Target, L-rhamnose mutarotase from Bacteria: MKCYGLTLCLRDDPDAIAAYIQYHQAVWPQVCARIREVGIHTMRIFLRGRRLFMYIETDDAFDLARDFSRVNEDPVSAEWNRLMATLQERAPEANPDEWWAPMELVFDLDWPQHRHGLAQEREPRS
Starting binder, a nanobody: QVKLEESGGGLVQAGGSLRLSCAASERLTSNDYPAWFRQAPGAEREFVAVIVWRLDITYYADSVKGRFTISRDNAKVTVYLQMNNLKREDTAVYFCAVQRITGSGSSPRLKIYWGQGTQVTVSS

Here is the predicted structure of the unmutated complex.
């Protein structure tokens, strides 16, 4: 299982923010199905002010650069994302060719080097 | 500037039917997502139904699926909501909305035009 973080902004417009939240109460079923088809099995989108954070969990074979964009090969998903784009804008930190901008994973509690912070793991029992 | 005028609301017994109409002041196009929303007293406005015009498909909130049908006329100036098997929970002010993608070039915008709403009251 892999995970990724991505960020995007909503336009600085209360009506756009409200519309975005409302649309995500009833995302079109074929959009949800397409997200699963490309190898994403968990997706959570968080909002603070007008900043979005998307957390996803994916199959081990999933590659963000290769597979995330394949959502739009489905015409219904492309139309949904065309509609969503009218409410969104690129985050200030995003590259010109990015919409949802990938975020760097900077800390994972489960990295091997952090296991030394646990209660003593004894030598293998003899 | 799209003006929307809803009609067809009223009082109806549970199990009954109503057909709401929404007259637009101008012809709608494939950049429009005609929709119905509703708002019960003390609640937030909630999605009911939408036409994804460019793909000729419709979507519904789970609470109304199978009972409500959104449609439009051939003249593309009227949007309908056929509501069947009405329940007390369907009591609300119903709003027609036209969600229009506007703007030029690579900076599209969404403009949402709202009607003033029509009351639907479902009695037992």
């Amino acid at each position: 299982m892999k995970c990724y973080g991505l960020t995007l902004c909503l336009r600085d417009d209360p009506d756009a923010i409200a519309a975005y939240i409302q649309y995500h109460q009833a995302v079109w079923p074929q959009v949800c199905a397409r997200i699963r088809e490309v190898g994403i099995h968990t997706m959570r989108i968080f909002l603070r002010g007008r900043r979005l954070f998307m957390y996803i969990e994916t199959d081990d074979a999933f590659d963000l650069a290769r597979d995330f964009s394949r959502v739009n090969e489905d015409p219904v998903s492309a139309e949904w994302n065309r509609l969503m784009a009218t409410l969104q804008e690129r985050a200030p930190e995003a590259n010109p060719d990015e919409w949802w901008a990938p975020m760097e994973l900077v800390f994972d509690l489960d990295w091997p080097q952090h296991r030394h912070g646990l209660a003593q793991e004894r030598e293998p029992r003899s | 500037q799209v003006k929307l005028e809803e009609s067809g609301g009223g009082l109806v017994q549970a199990g009954g039917s109503l057909r709401l109409s929404c007259a637009a002041s101008e012809r709608l196009t494939s950049n429009d997502y005609p929709a119905w929303f509703r708002q019960a007293p003390g609640a937030e406005r909630e999605f009911v139904a939408v036409i994804v015009w460019r793909l000729d498909i419709t979507y519904y909130a789970d609470s109304v699926k199978g009972r409500f049908t959104i449609s439009r006329d051939n003249a593309k100036v009227t949007v309908y909501l056929q509501m069947n098997n009405l329940k007390r929970e369907d009591t609300a002010v119903y709003f027609c909305a036209v969600q229009r993608i506007t703007g030029s070039g690579s900076s599209p915008r969404l403009k949402i035009y709202w009607g003033q709403g029509t009351q639907v009251t479902v009695s037992s």

The target is an enzyme that interconverts the two ring forms of the sugar L-rhamnose. Residues are counted sequentially along each chain, so the nanobody numbers do not follow an antibody scheme. Every structure and every outcome below is computed, not measured in a laboratory.

The site on the target is mostly helical. One helix offers Val76, Glu79, Arg82, Leu83, Thr86 and Leu87, a strip that mixes charge with greasy side chains. Beside it lie Tyr23 and the loop residues Trp28 and Pro29, with Arg11 at one edge. In the starting design, CDR1 and CDR2 cover Trp28, Glu79 and Arg82: binder Tyr33 hydrogen-bonds to Glu79 and Arg82, and binder Arg54 forms a salt bridge with Glu79. CDR3 reaches Tyr23 through Gln99 and the leucine pair, Leu83 and Leu87, through Leu110.

The first variant is Y59P, in CDR2. It scores far below the starting design, which stays the best design so far. Tyr59 lies against target Trp28 and Pro29; with Pro59 the model finds no placement it trusts, so no new contacts can be read. A likely reason is the loss of a large aromatic side chain facing Trp28 and Pro29.

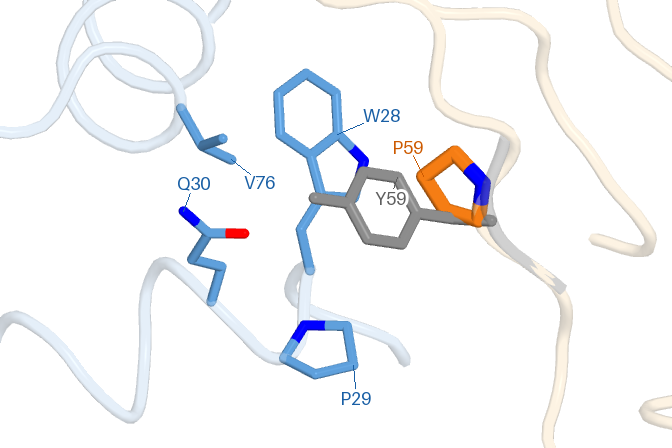
Close-up of Y59P laid onto the earlier design's pose, with the old side chain gray, the new one orange and target Trp28, Pro29, Gln30 and Val76 blue. Here and below, any dashes link polar atoms that lie close in one sampled model; the description keeps to bonds found in a majority of the models.

The next variant, I112V, trims a CDR3 side chain by one carbon. It is superior by the score and becomes the best design so far. Ile112 only grazes target Ala19, and Val112 makes no lasting contact; elsewhere, framework Phe47 loses its packing on target Ala26. These contacts do not explain the gain.

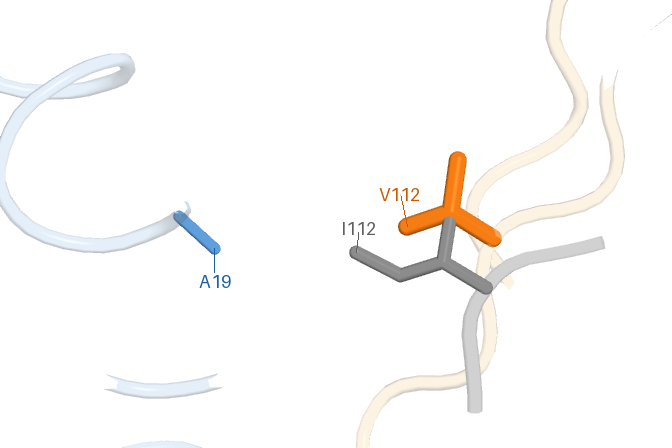
Close-up of I112V, with target Ala19 drawn.

Q99N/P108E changes two CDR3 positions at once. This variant is computed to be strongly unfavorable and is set aside. Gln99 hydrogen-bonds to target Tyr23 and packs against it, while Pro108 has only a light touch on Thr86. Neither new residue is placed with confidence. Glu108 brings a charge and Asn99 a shorter side chain, but the pair alone cannot say which mutation matters.

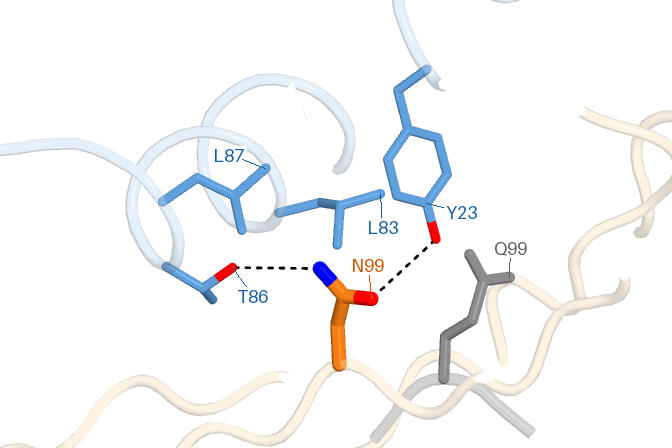
Close-up of Q99N from the double variant, with target Tyr23, Leu83, Thr86 and Leu87 drawn.

Q99N is then tried by itself. It is far less likely to bind than the best design so far, by the model, and is not kept. The contact at stake is again the one with target Tyr23, and Asn99 again has no reliable position. Asparagine carries the same amide group as glutamine on a shorter side chain, so it may fail to reach Tyr23 from this pose. The mutation is thus enough to spoil the prediction here, though the effect of P108E remains unknown.

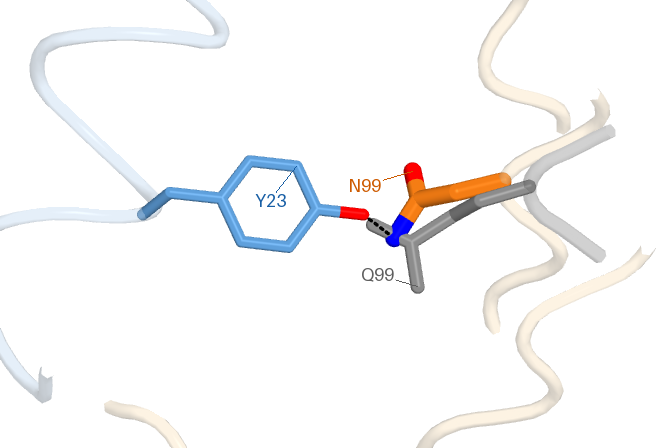
Close-up of Q99N, with target Tyr23 drawn.

Y33F/Y59S removes a hydroxyl in CDR1 and an aromatic ring in CDR2. The variant is far inferior by the score, so the design carrying Val112 remains the best. Tyr33 packs on target Trp28, Glu79 and Leu83 and hydrogen-bonds to Glu79 and Arg82; Tyr59 covers Trp28 and Pro29. The model settles on no dependable pose for either replacement. Small, polar Ser59 could hardly cover Trp28 as tyrosine does, but the double variant cannot assign the blame.

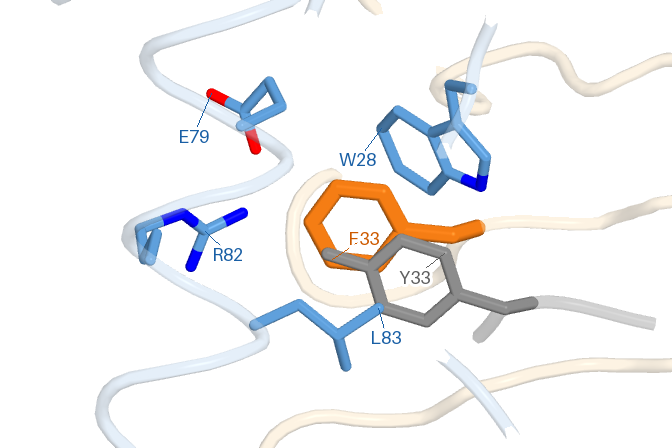
Close-up of Y33F from the double variant, with target Trp28, Glu79, Arg82 and Leu83 drawn.

S30A, in CDR1, swaps a small polar side chain for a small apolar one. It scores about level with the best design so far, which is left unchanged. Ser30 only brushes target Arg82, and Ala30 only brushes Arg82 and Glu79. With so little contact before or after, a small effect is unsurprising.

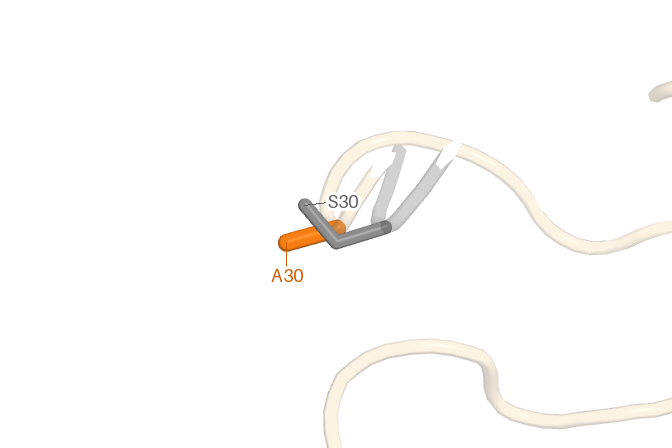
Close-up of S30A, where no target residue is close enough to be drawn.

P108Y puts a large aromatic residue into CDR3. It scores far below the best design so far and is dropped. Pro108 makes only slight contact with target Thr86, and Tyr108 cannot be placed reliably. The added bulk may not fit in this pose, although the contacts do not show a clash.

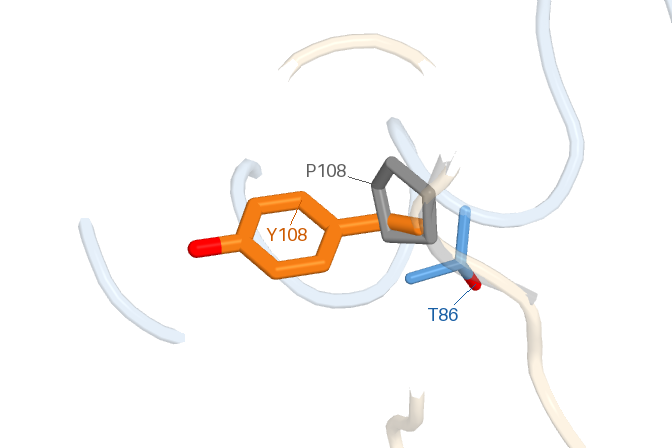
Close-up of P108Y, with target Thr86 drawn.

Y59W/L110M changes one hydrophobic contact in CDR2 and another in CDR3. The model rates this variant much less likely to bind, and it is not carried forward. Tyr59 sits on target Trp28 and Pro29; Leu110 packs among Tyr23, Leu83 and Leu87. No trustworthy pose shows where Trp59 or Met110 would go. Both replacements are still largely hydrophobic, so that character alone may not be enough, but the two effects cannot be separated.

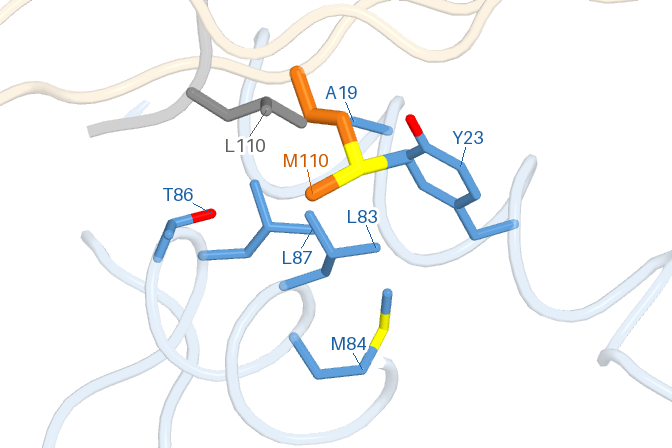
Close-up of L110M from the double variant, with target Ala19, Tyr23, Leu83, Met84, Thr86 and Leu87 drawn.

Y59I returns to the CDR2 tyrosine alone. It is computed to be strongly unfavorable, and the best design so far stands. This time there are contacts to read: Ile59 still packs on target Trp28 but no longer on Pro29. Val50 gains packing on Trp28, while Asn31 loses its hydrogen bond to Arg82, Ile57 its packing on Val76 and Ile101 its packing on Arg82. The smaller, nonaromatic side chain seems a poor substitute for tyrosine, and the losses extend well beyond position 59.

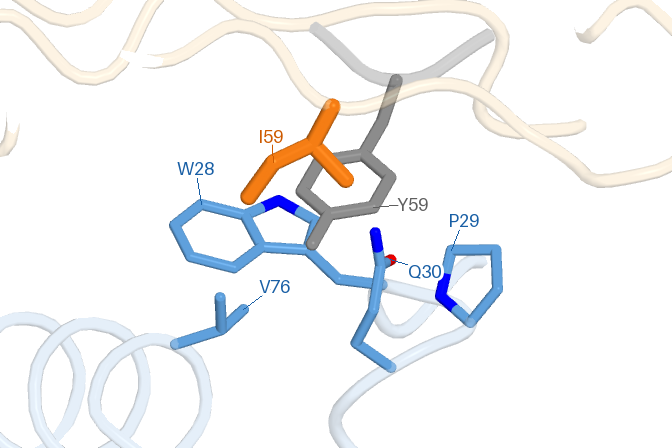
Close-up of Y59I, with target Trp28, Pro29, Gln30 and Val76 drawn.

V52I/I57R alters two more CDR2 positions. It is far inferior by the score and is discarded. Val52 packs on target Trp28 and Glu79, and Ile57 on Val76; neither Ile52 nor Arg57 receives a confident position. A charged arginine is an unlikely match for apolar Val76, but V52I may contribute too.

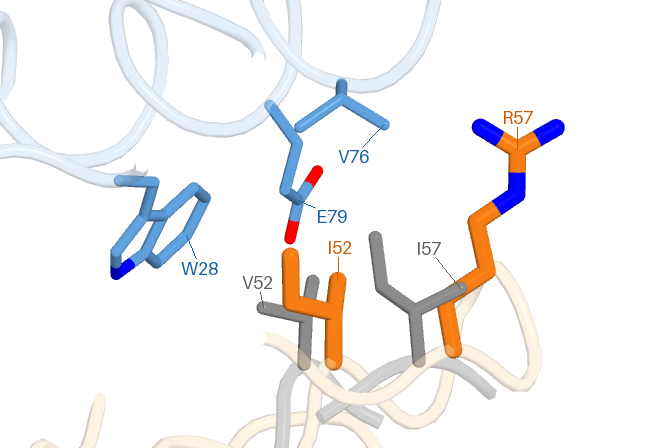
Close-up of V52I/I57R, with target Trp28, Val76 and Glu79 drawn.

L110I keeps the size and greasiness of the CDR3 leucine but moves its branch. Even so, it scores far below the best design so far and goes no further. Leu110 packs on target Tyr23, Leu83 and Leu87, whereas Ile110 has no pose that can be relied on. The site may be sensitive to side-chain shape as well as hydrophobicity.

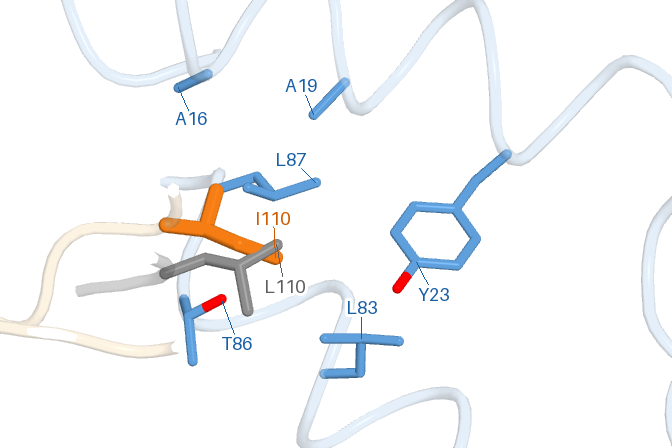
Close-up of L110I, with target Ala16, Ala19, Tyr23, Leu83, Thr86 and Leu87 drawn.

Y33F now appears without a partner. It is more likely to bind, by the model, and becomes the best design so far, now carrying Phe33 and Val112. Phe33 keeps the packing on target Trp28 and Leu83 but gives up that on Glu79, along with the hydrogen bonds to Glu79 and Arg82. In exchange, the backbone of Ser30 hydrogen-bonds to Arg82, and Leu55 packs on Pro75. The ring may matter more here than the hydroxyl. The result also points to Y59S as the likelier problem in the earlier pair.

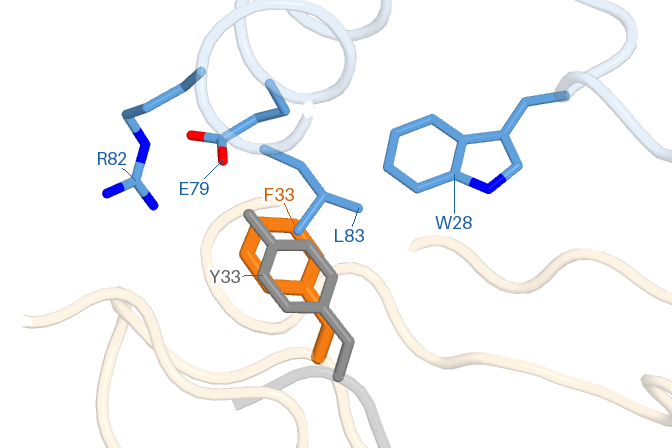
Close-up of Y33F, with target Trp28, Glu79, Arg82 and Leu83 drawn.

L110G removes the CDR3 leucine side chain altogether. The variant is computed to be strongly unfavorable, so the design with Phe33 and Val112 stays in place. Leu110 packs on target Tyr23, Leu83, Thr86 and Leu87; Gly110 merely skims Arg11 and Thr86. The whole pose shifts: Phe33 trades Trp28 for Arg82, Phe47 moves onto Tyr23, and the backbone of Arg45 hydrogen-bonds to Gln22. Pro108 leaves Thr86, and Arg109 is no longer near the like charge of Arg11. The likely cost is the hydrophobic contact that glycine cannot supply.

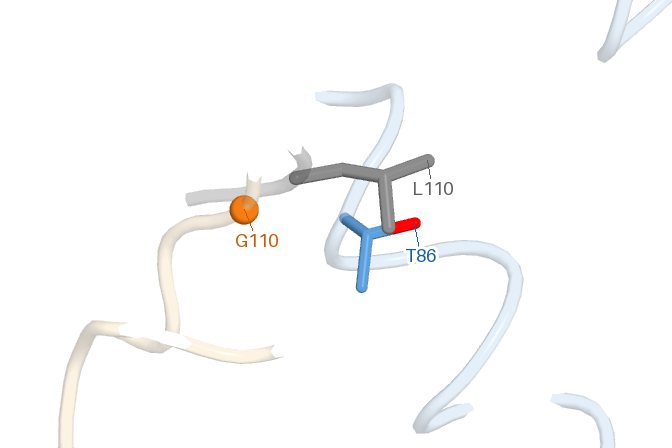
Close-up of L110G, with the old binder laid onto the new pose and target Thr86 drawn.

Q99N/L110G combines two mutations already seen separately. Together they score above the best design so far and replace it. The pose shifts again, and Asn99 now packs on target Leu83 and Thr86 and hydrogen-bonds to Thr86, while the backbone of Gly110 hydrogen-bonds to Arg11. Phe33 moves from Trp28 to Arg82, and framework residues Phe37 and Phe47 both pack on Tyr23. Asn99 may take over part of the surface that Leu110 gives up. The gain belongs to the pair, since neither mutation scores well alone, although Q99N alone was tried before Phe33 was in place.

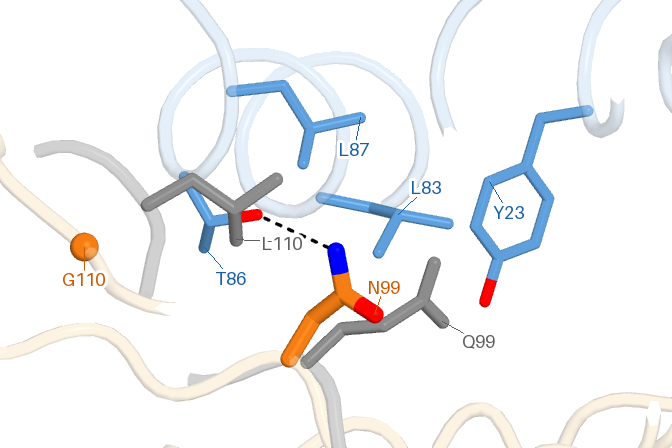
Close-up of Q99N/L110G, with the old binder laid onto the new pose and target Tyr23, Leu83, Thr86 and Leu87 drawn.

N31D gives CDR1 a negative charge. It is inferior by the score, though not drastically, and is not adopted. Asn31 hydrogen-bonds to target Arg82, and Asp31 forms a salt bridge with the same residue. Yet Ser107 loses its hydrogen bond to Arg90, and Val112 its packing on Leu87. Those losses may outweigh the new charge pair.

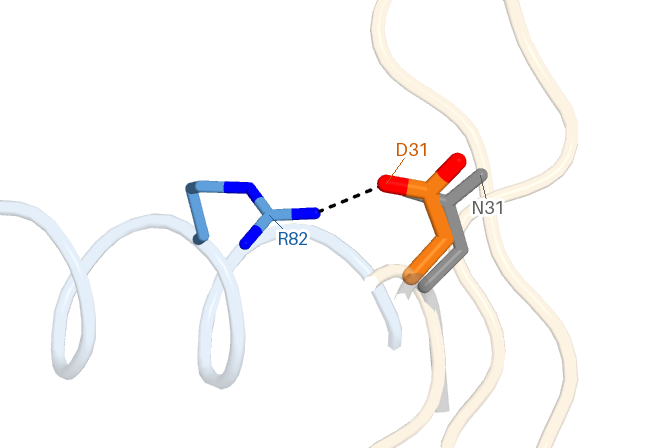
Close-up of N31D, with target Arg82 drawn.

Y59L tests another aliphatic side chain in CDR2. It is far less likely to bind, by the model, and the best design so far is unchanged. Tyr59 still covers target Trp28 and Pro29 in the shifted pose, but Leu59 cannot be placed with confidence. As with isoleucine, the missing aromatic ring is a plausible cause.

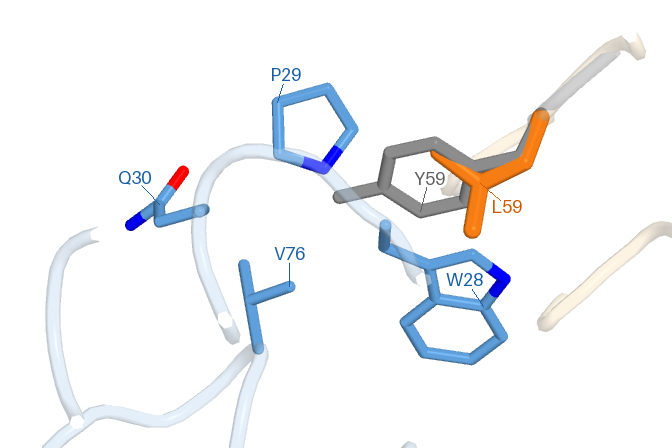
Close-up of Y59L laid onto the earlier design's pose, with target Trp28, Pro29, Gln30 and Val76 drawn.

The overall best is therefore the design carrying Y33F, Q99N, L110G and I112V, and it scores far above the start: QVKLEESGGGLVQAGGSLRLSCAASERLTSNDFPAWFRQAPGAEREFVAVIVWRLDITYYADSVKGRFTISRDNAKVTVYLQMNNLKREDTAVYFCAVNRITGSGSSPRGKVYWGQGTQVTVSS

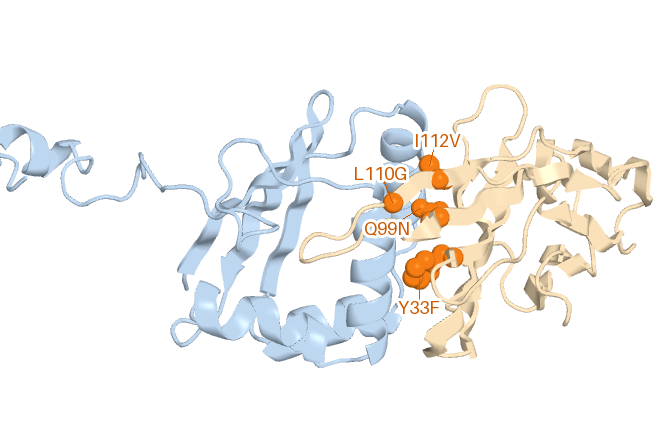
The whole final complex, with the target pale blue, the binder pale orange and the side chains that differ from the start shown as orange spheres.

What the predictions favor at this site is, first, a tyrosine at binder position 59, lying over Trp28 and Pro29. Proline, isoleucine and leucine all fare far worse there; serine and tryptophan do too, but only alongside other mutations. Position 33 favors an aromatic ring without the hydroxyl, and position 31 a neutral asparagine facing Arg82 rather than an aspartate. Arg54, never varied, keeps its salt bridge with Glu79, and Leu55 supplies greasy contact to Pro75 and Val76.

In CDR3, positions 99 and 110 are best treated as a unit. Gln99 goes with Leu110 in the original pose, and Asn99 with Gly110 in the shifted one; either half of the exchange alone is predicted to do badly. At position 108 proline is the safer choice, since tyrosine fails alone and glutamate fails beside Q99N. Valine at 112 is favored over isoleucine, for reasons the contacts leave open. It also seems prudent to avoid a positive charge near Val76, though that caution rests on a double variant. The wider lesson is that a contact gained at one position counts for little if the shift costs contacts elsewhere.